Designing a minibinder against HslJ, swap by swap

The target, heat shock protein HslJ from Flavobacterium croceum (possibly one domain of it): MKYSVILTIAIVQITLLSCTKKITENNNTKNSTLTEMPKTIEDVSLLNGRKFMIVEINDTPISFDSENKKDKYIVHFYEKGRFSAMAGCNTLGGSYEQGEGNTISFSKILSTMMVCEDMKAERSFSTALAKVDNFTINNNVLVLRATTKILVKLQEIK

The 65-residue starting binder: NSFFEDFSADELIELLIDLQEFMKDLKEYMKKNGADEQAIRMLYFLYKIYQEVKIELMKKYFNSQ

Co-folded model of the target and the binder:
């Protein structure tokens, strides 16, 4: 027996270009002044309260079976720009910000660091989240993109 | 020794505040929508991180005296 499973502390990732500047300005300005603006439709999260199953990462479908179950591939978008996710065995979560139109960014990402037999999907998913800058949603299918490149496809679940 | 050892006190304070807010947001979500397994797991994870950040911040305070 040459492997060990160690539950260790998550890594904080900051993924936005100049994200500290952007976050600071938004918190300072939006909370005090612009939350009253009539742009509430853009402020209404299209994702808030919705759950999605990851079905594809970087054009690679997830192969589900008795050992790789669907309930380990869930993304949950919460109120107030929070999210949680699994893409295998580790728990991942942080913040998302939906901007004008279909823009989105993920930030302040925390993850458990269990060593599991197959880490490929988790690593691909984490890497993809750092690059995502827009999304589309159609017929309960969520697609996360970097510019025109599809990084993650998800199917809404209920 | 700790992942957070290289963080400045200001960075730790900012992280601590965000962790508190995230945990609050999840508790409000679960009160409104019921406690599902993924939300509970996330809340437990955030609590563990919050405790470690707190410990590291206290270490920096003592070392600055």
């Amino acid at each position: 027996m040459k492997y060990s499973v160690i539950l260790t502390i998550a890594i904080v990732q900051i993924t936005l270009l100049s994200c500290t500047k952007k976050i600071t300005e938004n918190n300072n300005t939006k909370n005090s002044t612009l939350t009253e603006m009539p742009k509430t439709i853009e402020d209404v999260s299209l994702l808030n309260g919705r759950k999605f199953m990851i079905v594809e990462i970087n054009d690679t479908p997830i192969s589900f079976d008795s050992e790789n179950k669907k309930d380990k591939y869930i993304v949950h978008f919460y109120e107030k720009g929070r999210f949680s996710a699994m893409a295998g065995c580790n728990t991942l979560g942080g913040s998302y910000e939906q901007g004008e139109g279909n823009t989105i960014s993920f930030s302040k990402i925390l993850s458990t660091m269990m060593v599991c037999e197959d880490m490929k999907a988790e690593r691909s998913f984490s890497t993809a989240l750092a690059k995502v800058d827009n999304f589309t949603i159609n017929n309960n299918v969520l697609v996360l993109r970097a510019t025109t490149k599809i990084l993650v496809k998800l199917q809404e679940i209920k | 020794n700790s992942f957070f050892e290289d963080f400045s006190a200001d960075e730790l304070i900012e992280l601590l505040i965000d962790l508190q807010e995230f945990m609050k947001d999840l508790k409000e979500y679960m009160k409104k929508n019921g406690a599902d397994e993924q939300a509970i797991r996330m809340l437990y994870f955030l609590y563990k991180i919050y405790q470690e950040v707190k410990i590291e911040l206290m270490k920096k305070y003592f070392n600055s005296q």

The site is mostly a face of beta strands. The binder's first helix meets target His76, Tyr78 and a charged patch of Glu79, Lys80 and Arg82, while its second lies over Ser84, Leu92, Gly93 and Leu110 to Thr112. All structures and binding effects here are computed, not measured. Each design is compared with the parent sequence, meaning the best so far, and swaps always refer to binder residues.

The short version for glutamate 21 to aspartate, glutamine 38 to leucine and phenylalanine 45 to leucine: likely much worse binding. Glu21 only grazes target Arg82, but Gln38 hydrogen-bonds to target Ile74 and Ser84, and Phe45 rests on Ala10 and Leu110 to Thr112. The variant has no reliable pose, and the blame can't be divided yet.

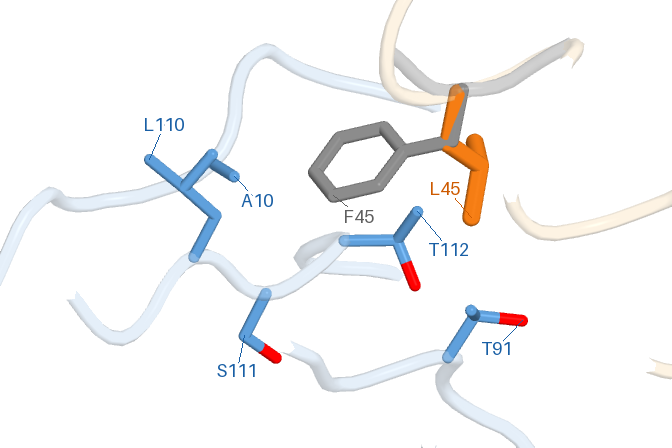
Phenylalanine 45 to leucine overlaid near target Leu110, Ser111 and Thr112, with the old side chain gray, the new one orange and target residues blue. Here and below, any dashes link polar atoms that lie close in one sampled model; only those that persist from model to model count as bonds in the text.

Predicted affinity following phenylalanine 22 to proline turns out far lower. The ring lies against target Arg82 and Gly94, and no convincing complex emerges without it. Proline probably costs twice, removing a flat packing surface and disrupting the first helix.

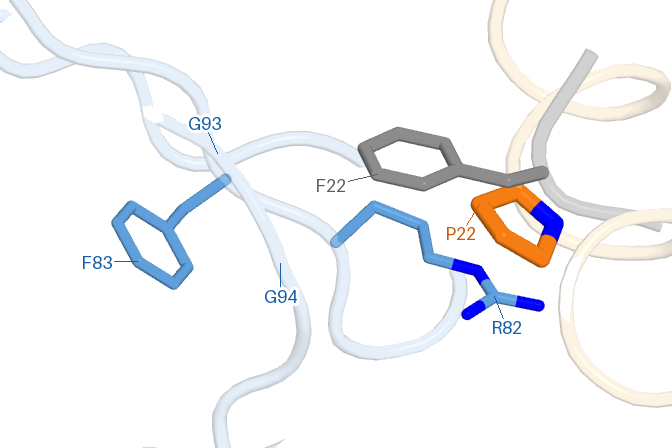
Phenylalanine 22 to proline overlaid near target Arg82 and Gly94.

Swapping leucine 19 to glutamate, leucine 26 to arginine and glutamate 52 to serine leaves a much weaker predicted binder, with no dependable pose. In the parent, Leu19 brushes target Leu110, Leu26 sits against Tyr78, and Glu52 has no lasting contact. Putting charges at two greasy positions is a plausible culprit.

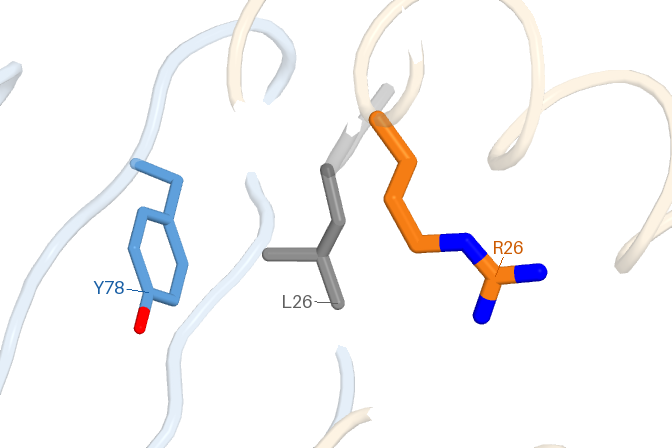
Leucine 26 to arginine overlaid near target Tyr78.

For glutamine 38 to leucine alone, the short version is likely much worse binding. The pose becomes uncertain, so this swap could account for the first design's result by itself. Leucine can't reproduce the amide's hydrogen bonds to target Ser84 and the Ile74 backbone.

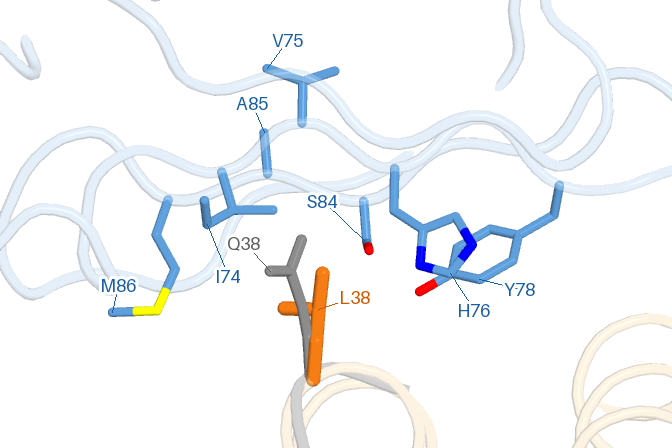
Glutamine 38 to leucine overlaid near target Ile74 and Ser84.

After phenylalanine 22 to tryptophan, leucine 46 to lysine and isoleucine 49 to tyrosine, predicted affinity is lower. These positions touch target Arg82 and Gly94, Leu110 (faintly), and Ile9, respectively. Two bulkier rings and a new charge may fit badly, but without a trustworthy pose that's a guess.

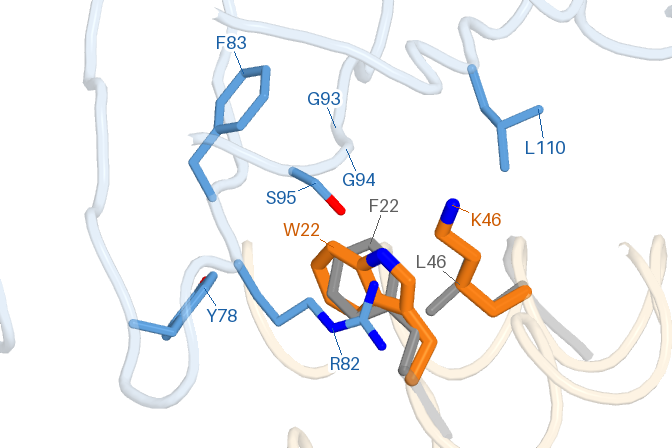
Phenylalanine 22 to tryptophan and leucine 46 to lysine overlaid near target Arg82, Gly94 and Leu110.

Isoleucine 49 to alanine gives a stronger predicted binder and becomes the parent sequence. Ile49 leans on target Ile9, whereas alanine has no stable contact. Losing a contact doesn't explain the gain, though alanine does suit a helix better than branched isoleucine.

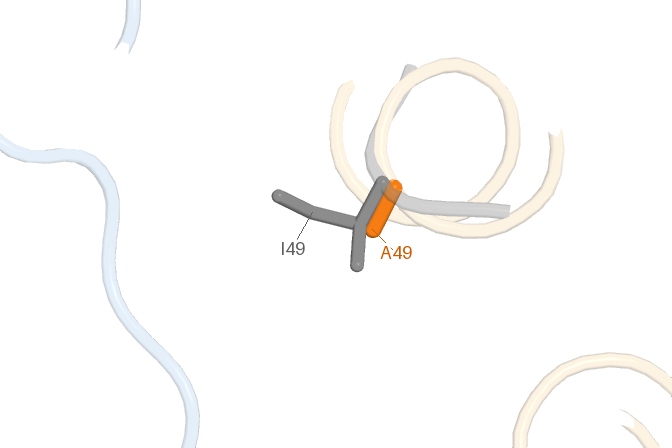
Isoleucine 49 to alanine, with no target residue close enough to draw.

The short version for aspartate 25 to glutamate: likely worse binding. Aspartate forms salt bridges with both target Lys80 and Arg82. Glutamate still lies against Lys80 but bridges only Arg82, so the extra methylene seems to misplace the charge.

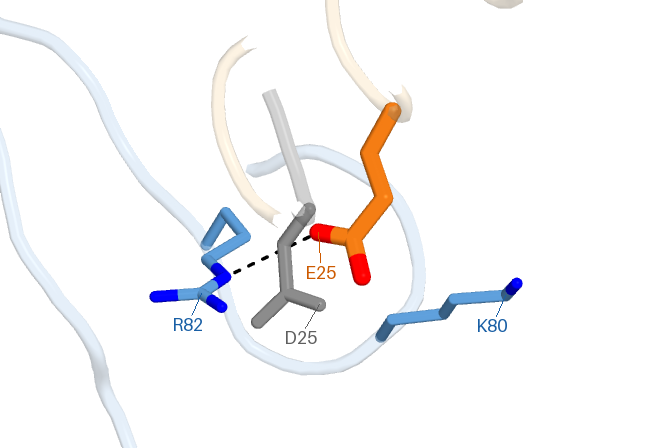
Aspartate 25 to glutamate beside target Lys80 and Arg82.

On this parent, predicted affinity following glutamine 38 to leucine comes out lower. This time there is a pose: leucine nestles against target Ile74, Ser84, Ala85 and Met86 but loses glutamine's hydrogen bonds. Binder Asp36 gains a hydrogen bond to target His76 and binder Met42 reaches Thr91, while binder Arg41 ends up near the like-charged Lys72. Extra packing apparently can't replace the polar contacts.

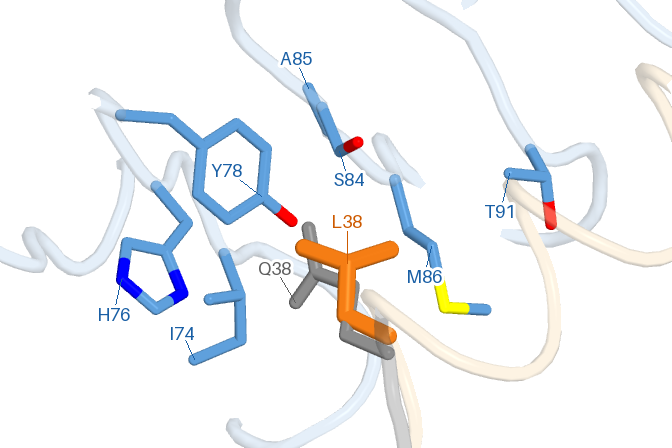
Glutamine 38 to leucine near target Ile74, Ser84, Ala85 and Met86.

Phenylalanine 3 to alanine makes a stronger binder in the prediction, and it is carried forward. This loop residue starts out against target Ile11 and Val12 but has no steady partner in the current parent. Alanine just skims Val12 and the pose shifts, so the contacts offer no clear reason.

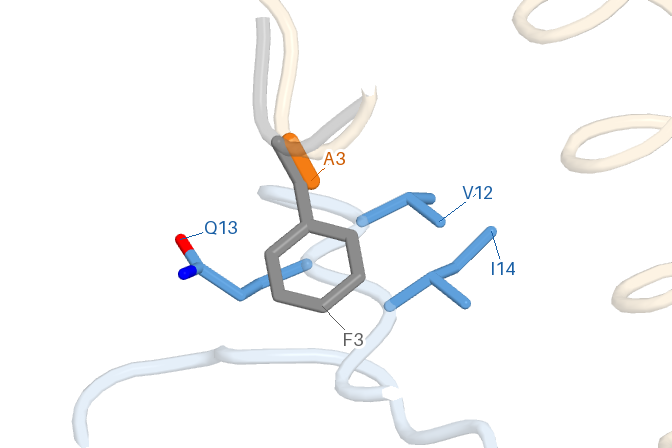
Phenylalanine 3 to alanine near target Val12, Gln13 and Ile14.

In short, aspartate 25 to glutamate on the updated parent likely changes little, and Asp25 stays. The Lys80 salt bridge goes again, and binder Gln38 loses its bond to the target Ser84 backbone. However, the pose moves, bringing binder Phe4, Phe7 and Phe45 onto target Leu110, Ile11 and Thr91, respectively, which may compensate.

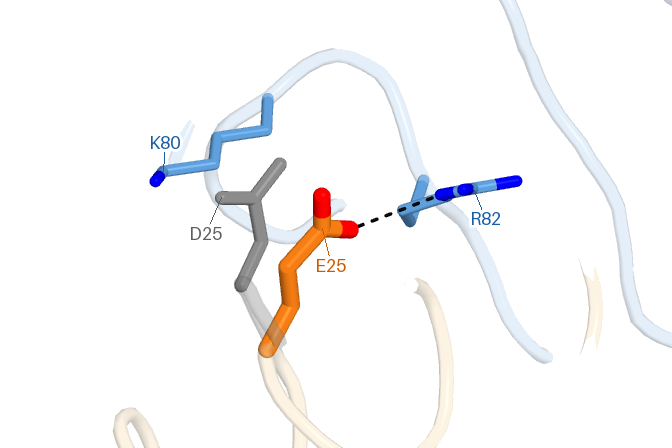
Aspartate 25 to glutamate beside target Lys80 and Arg82.

With phenylalanine 4 to methionine, leucine 26 to valine and arginine 41 to phenylalanine, computed affinity turns out far lower. Met4 grazes target Ile14 where Phe4 had no steady contact, the shorter Val26 loses Tyr78, and position 41 trades Met86 for Leu7 and Thr91. The shifted binder also loses Asp25's bridge to Lys80 and Gln38's bonds to the target backbone. The damage is spread out, and no single swap can be blamed.

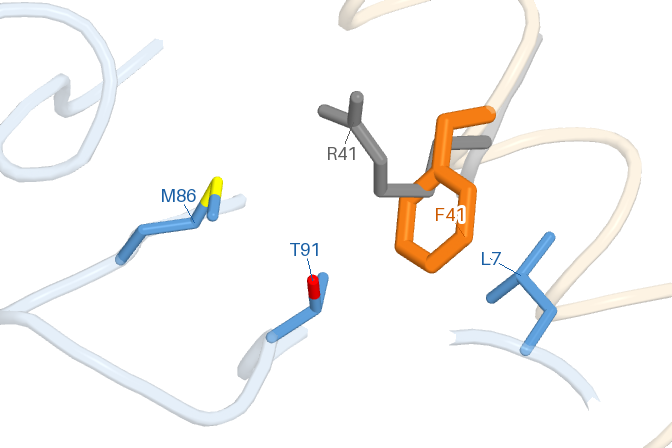
Arginine 41 to phenylalanine near target Leu7, Met86 and Thr91.

Lysine 48 to alanine leaves a binder predicted to be about equally good, and isn't kept. Neither side chain holds onto the target, which fits a position outside the interface.

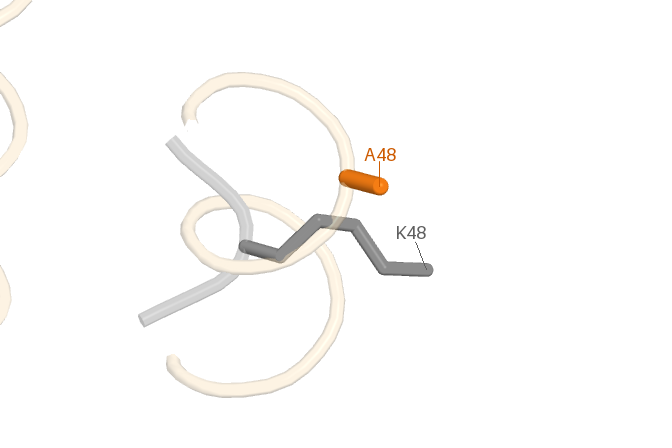
Lysine 48 to alanine, with no target residue close enough to draw.

The quick answer for leucine 15 to alanine: likely worse binding. Neither residue has a steady target contact here, and binder Asp18 even gains packing against target Lys108. The contacts don't explain the loss; perhaps leucine supports the binder's own fold.

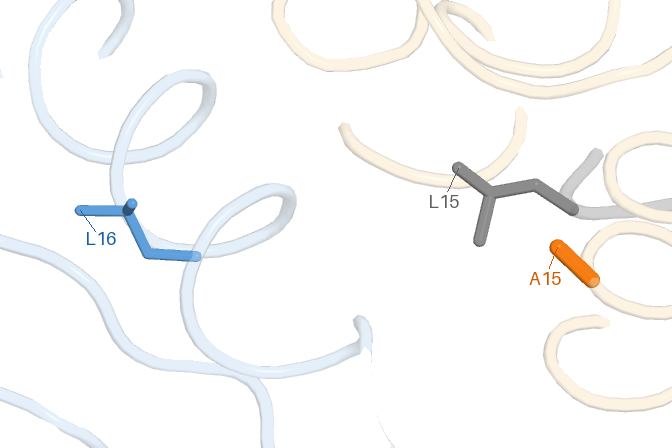
Leucine 15 to alanine near target Leu16.

Following isoleucine 13 to lysine, glutamine 38 to serine and tyrosine 44 to asparagine, predicted affinity is higher, and all three join the parent sequence. Positions 13 and 44 stay off the target while becoming more polar. Ser38 gives up target Ile74 and Ser84, hydrogen-bonding instead to His76 and, through its own backbone, to Tyr78. In the shifted pose, binder Leu19 settles on target Leu110 and binder Tyr29 on Gly49 and Glu79, while Asp18 loses its Lys108 salt bridge. Unlike leucine, serine keeps a polar side chain at 38, but the credit belongs to the trio.

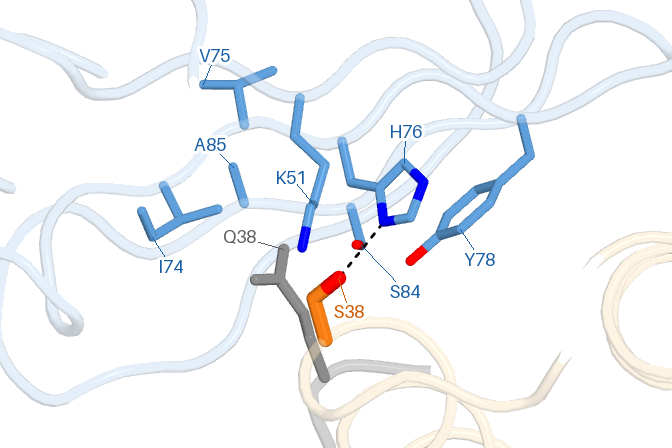
Glutamine 38 to serine near target Ile74, His76, Tyr78 and Ser84.

Glutamate 21 to aspartate, phenylalanine 45 to leucine and lysine 48 to alanine leave predicted binding about as strong, so the parent stands. Position 21 still skims target Arg82 and 48 stays clear. Leu45 keeps target Thr91, Leu110 and Ser111 but misses Thr112. As the pose shifts, Ser38 gains a hydrogen bond to Tyr78, and the recent packing gains of Leu19 and Tyr29 disappear. This supports Leu38 as the main problem in the first design.

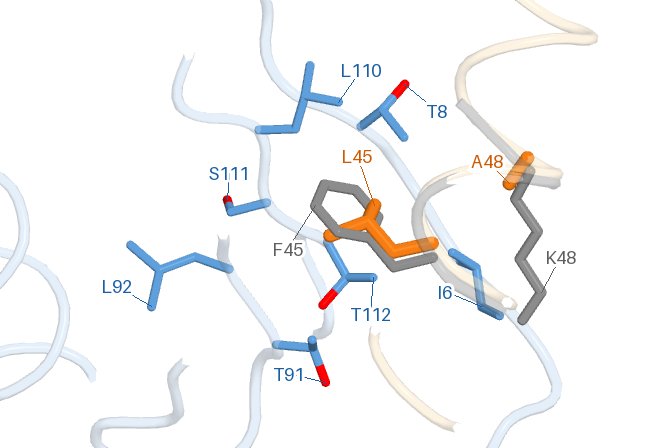
Phenylalanine 45 to leucine and lysine 48 to alanine, with target Thr91, Leu110, Ser111 and Thr112.

The short version for lysine 48 to alanine alone on this parent: likely no real change. Once more, neither residue engages the target, and the lysine stays.

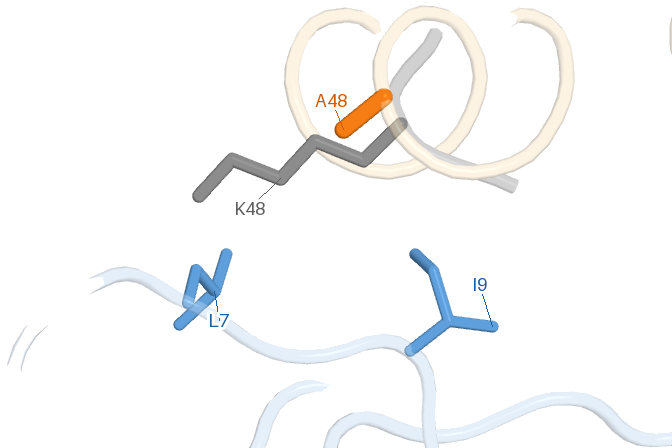
Lysine 48 to alanine, with target Leu7 and Ile9.

Predicted affinity following aspartate 25 to serine, glutamate 28 to methionine and serine 38 to alanine turns out far lower, and no credible pose remains. The swaps remove both acids that pair with target Lys80, one of which also holds Arg82, plus the hydroxyl facing His76. That combined loss is the likely cause.

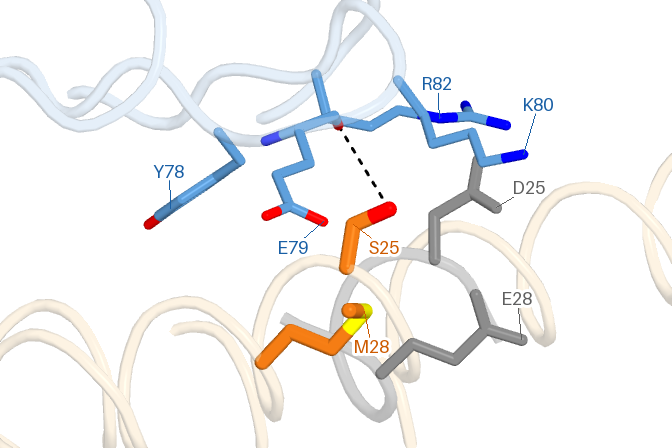
Aspartate 25 to serine and glutamate 28 to methionine overlaid near target Lys80 and Arg82.

The best design overall carries Ala3, Lys13, Ser38, Asn44 and Ala49, and is predicted to bind far better than the start, with a confidently modelled interface.

Its sequence: NSAFEDFSADELKELLIDLQEFMKDLKEYMKKNGADESAIRMLNFLYKAYQEVKIELMKKYFNSQ

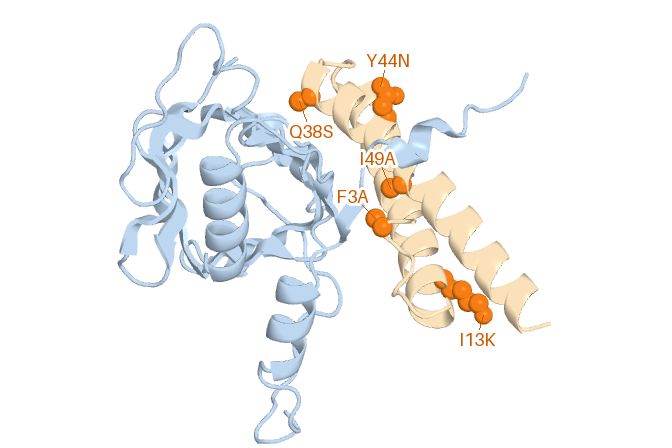
The final complex, with the target pale blue, the binder pale orange and the side chains that differ from the start as orange spheres.

So what does HslJ want? The predictions favor acids at binder positions 18, 25 and 28, facing target Arg82 and Lys80, with aspartate the safer choice at 25. They favor a hydrogen-bonding side chain at 38, where serine joins binder Tyr29 and Asp36 around target His76. Binder Lys32 and Asp36 also pair with target Glu79 and Lys51, though 18, 29, 32 and 36 are never varied.

For packing, the favored arrangement has binder Phe22 on target Arg82 and Gly94, Leu26 on Tyr78, Leu15 and Leu19 on Leu110, Arg41 on Met86, Met42 on Ser84, Leu92 and Gly93, and phenylalanine or leucine at 45 over Leu110 and Ser111. Alanine is preferred at 3 and 49, and 48 takes lysine or alanine equally well. The predictions argue against proline at 22, leucine at 38 and alanine at 15. On the weaker evidence of combined swaps, they also discourage charging the hydrophobic face, shortening Leu26 or stripping the acids that meet Lys80.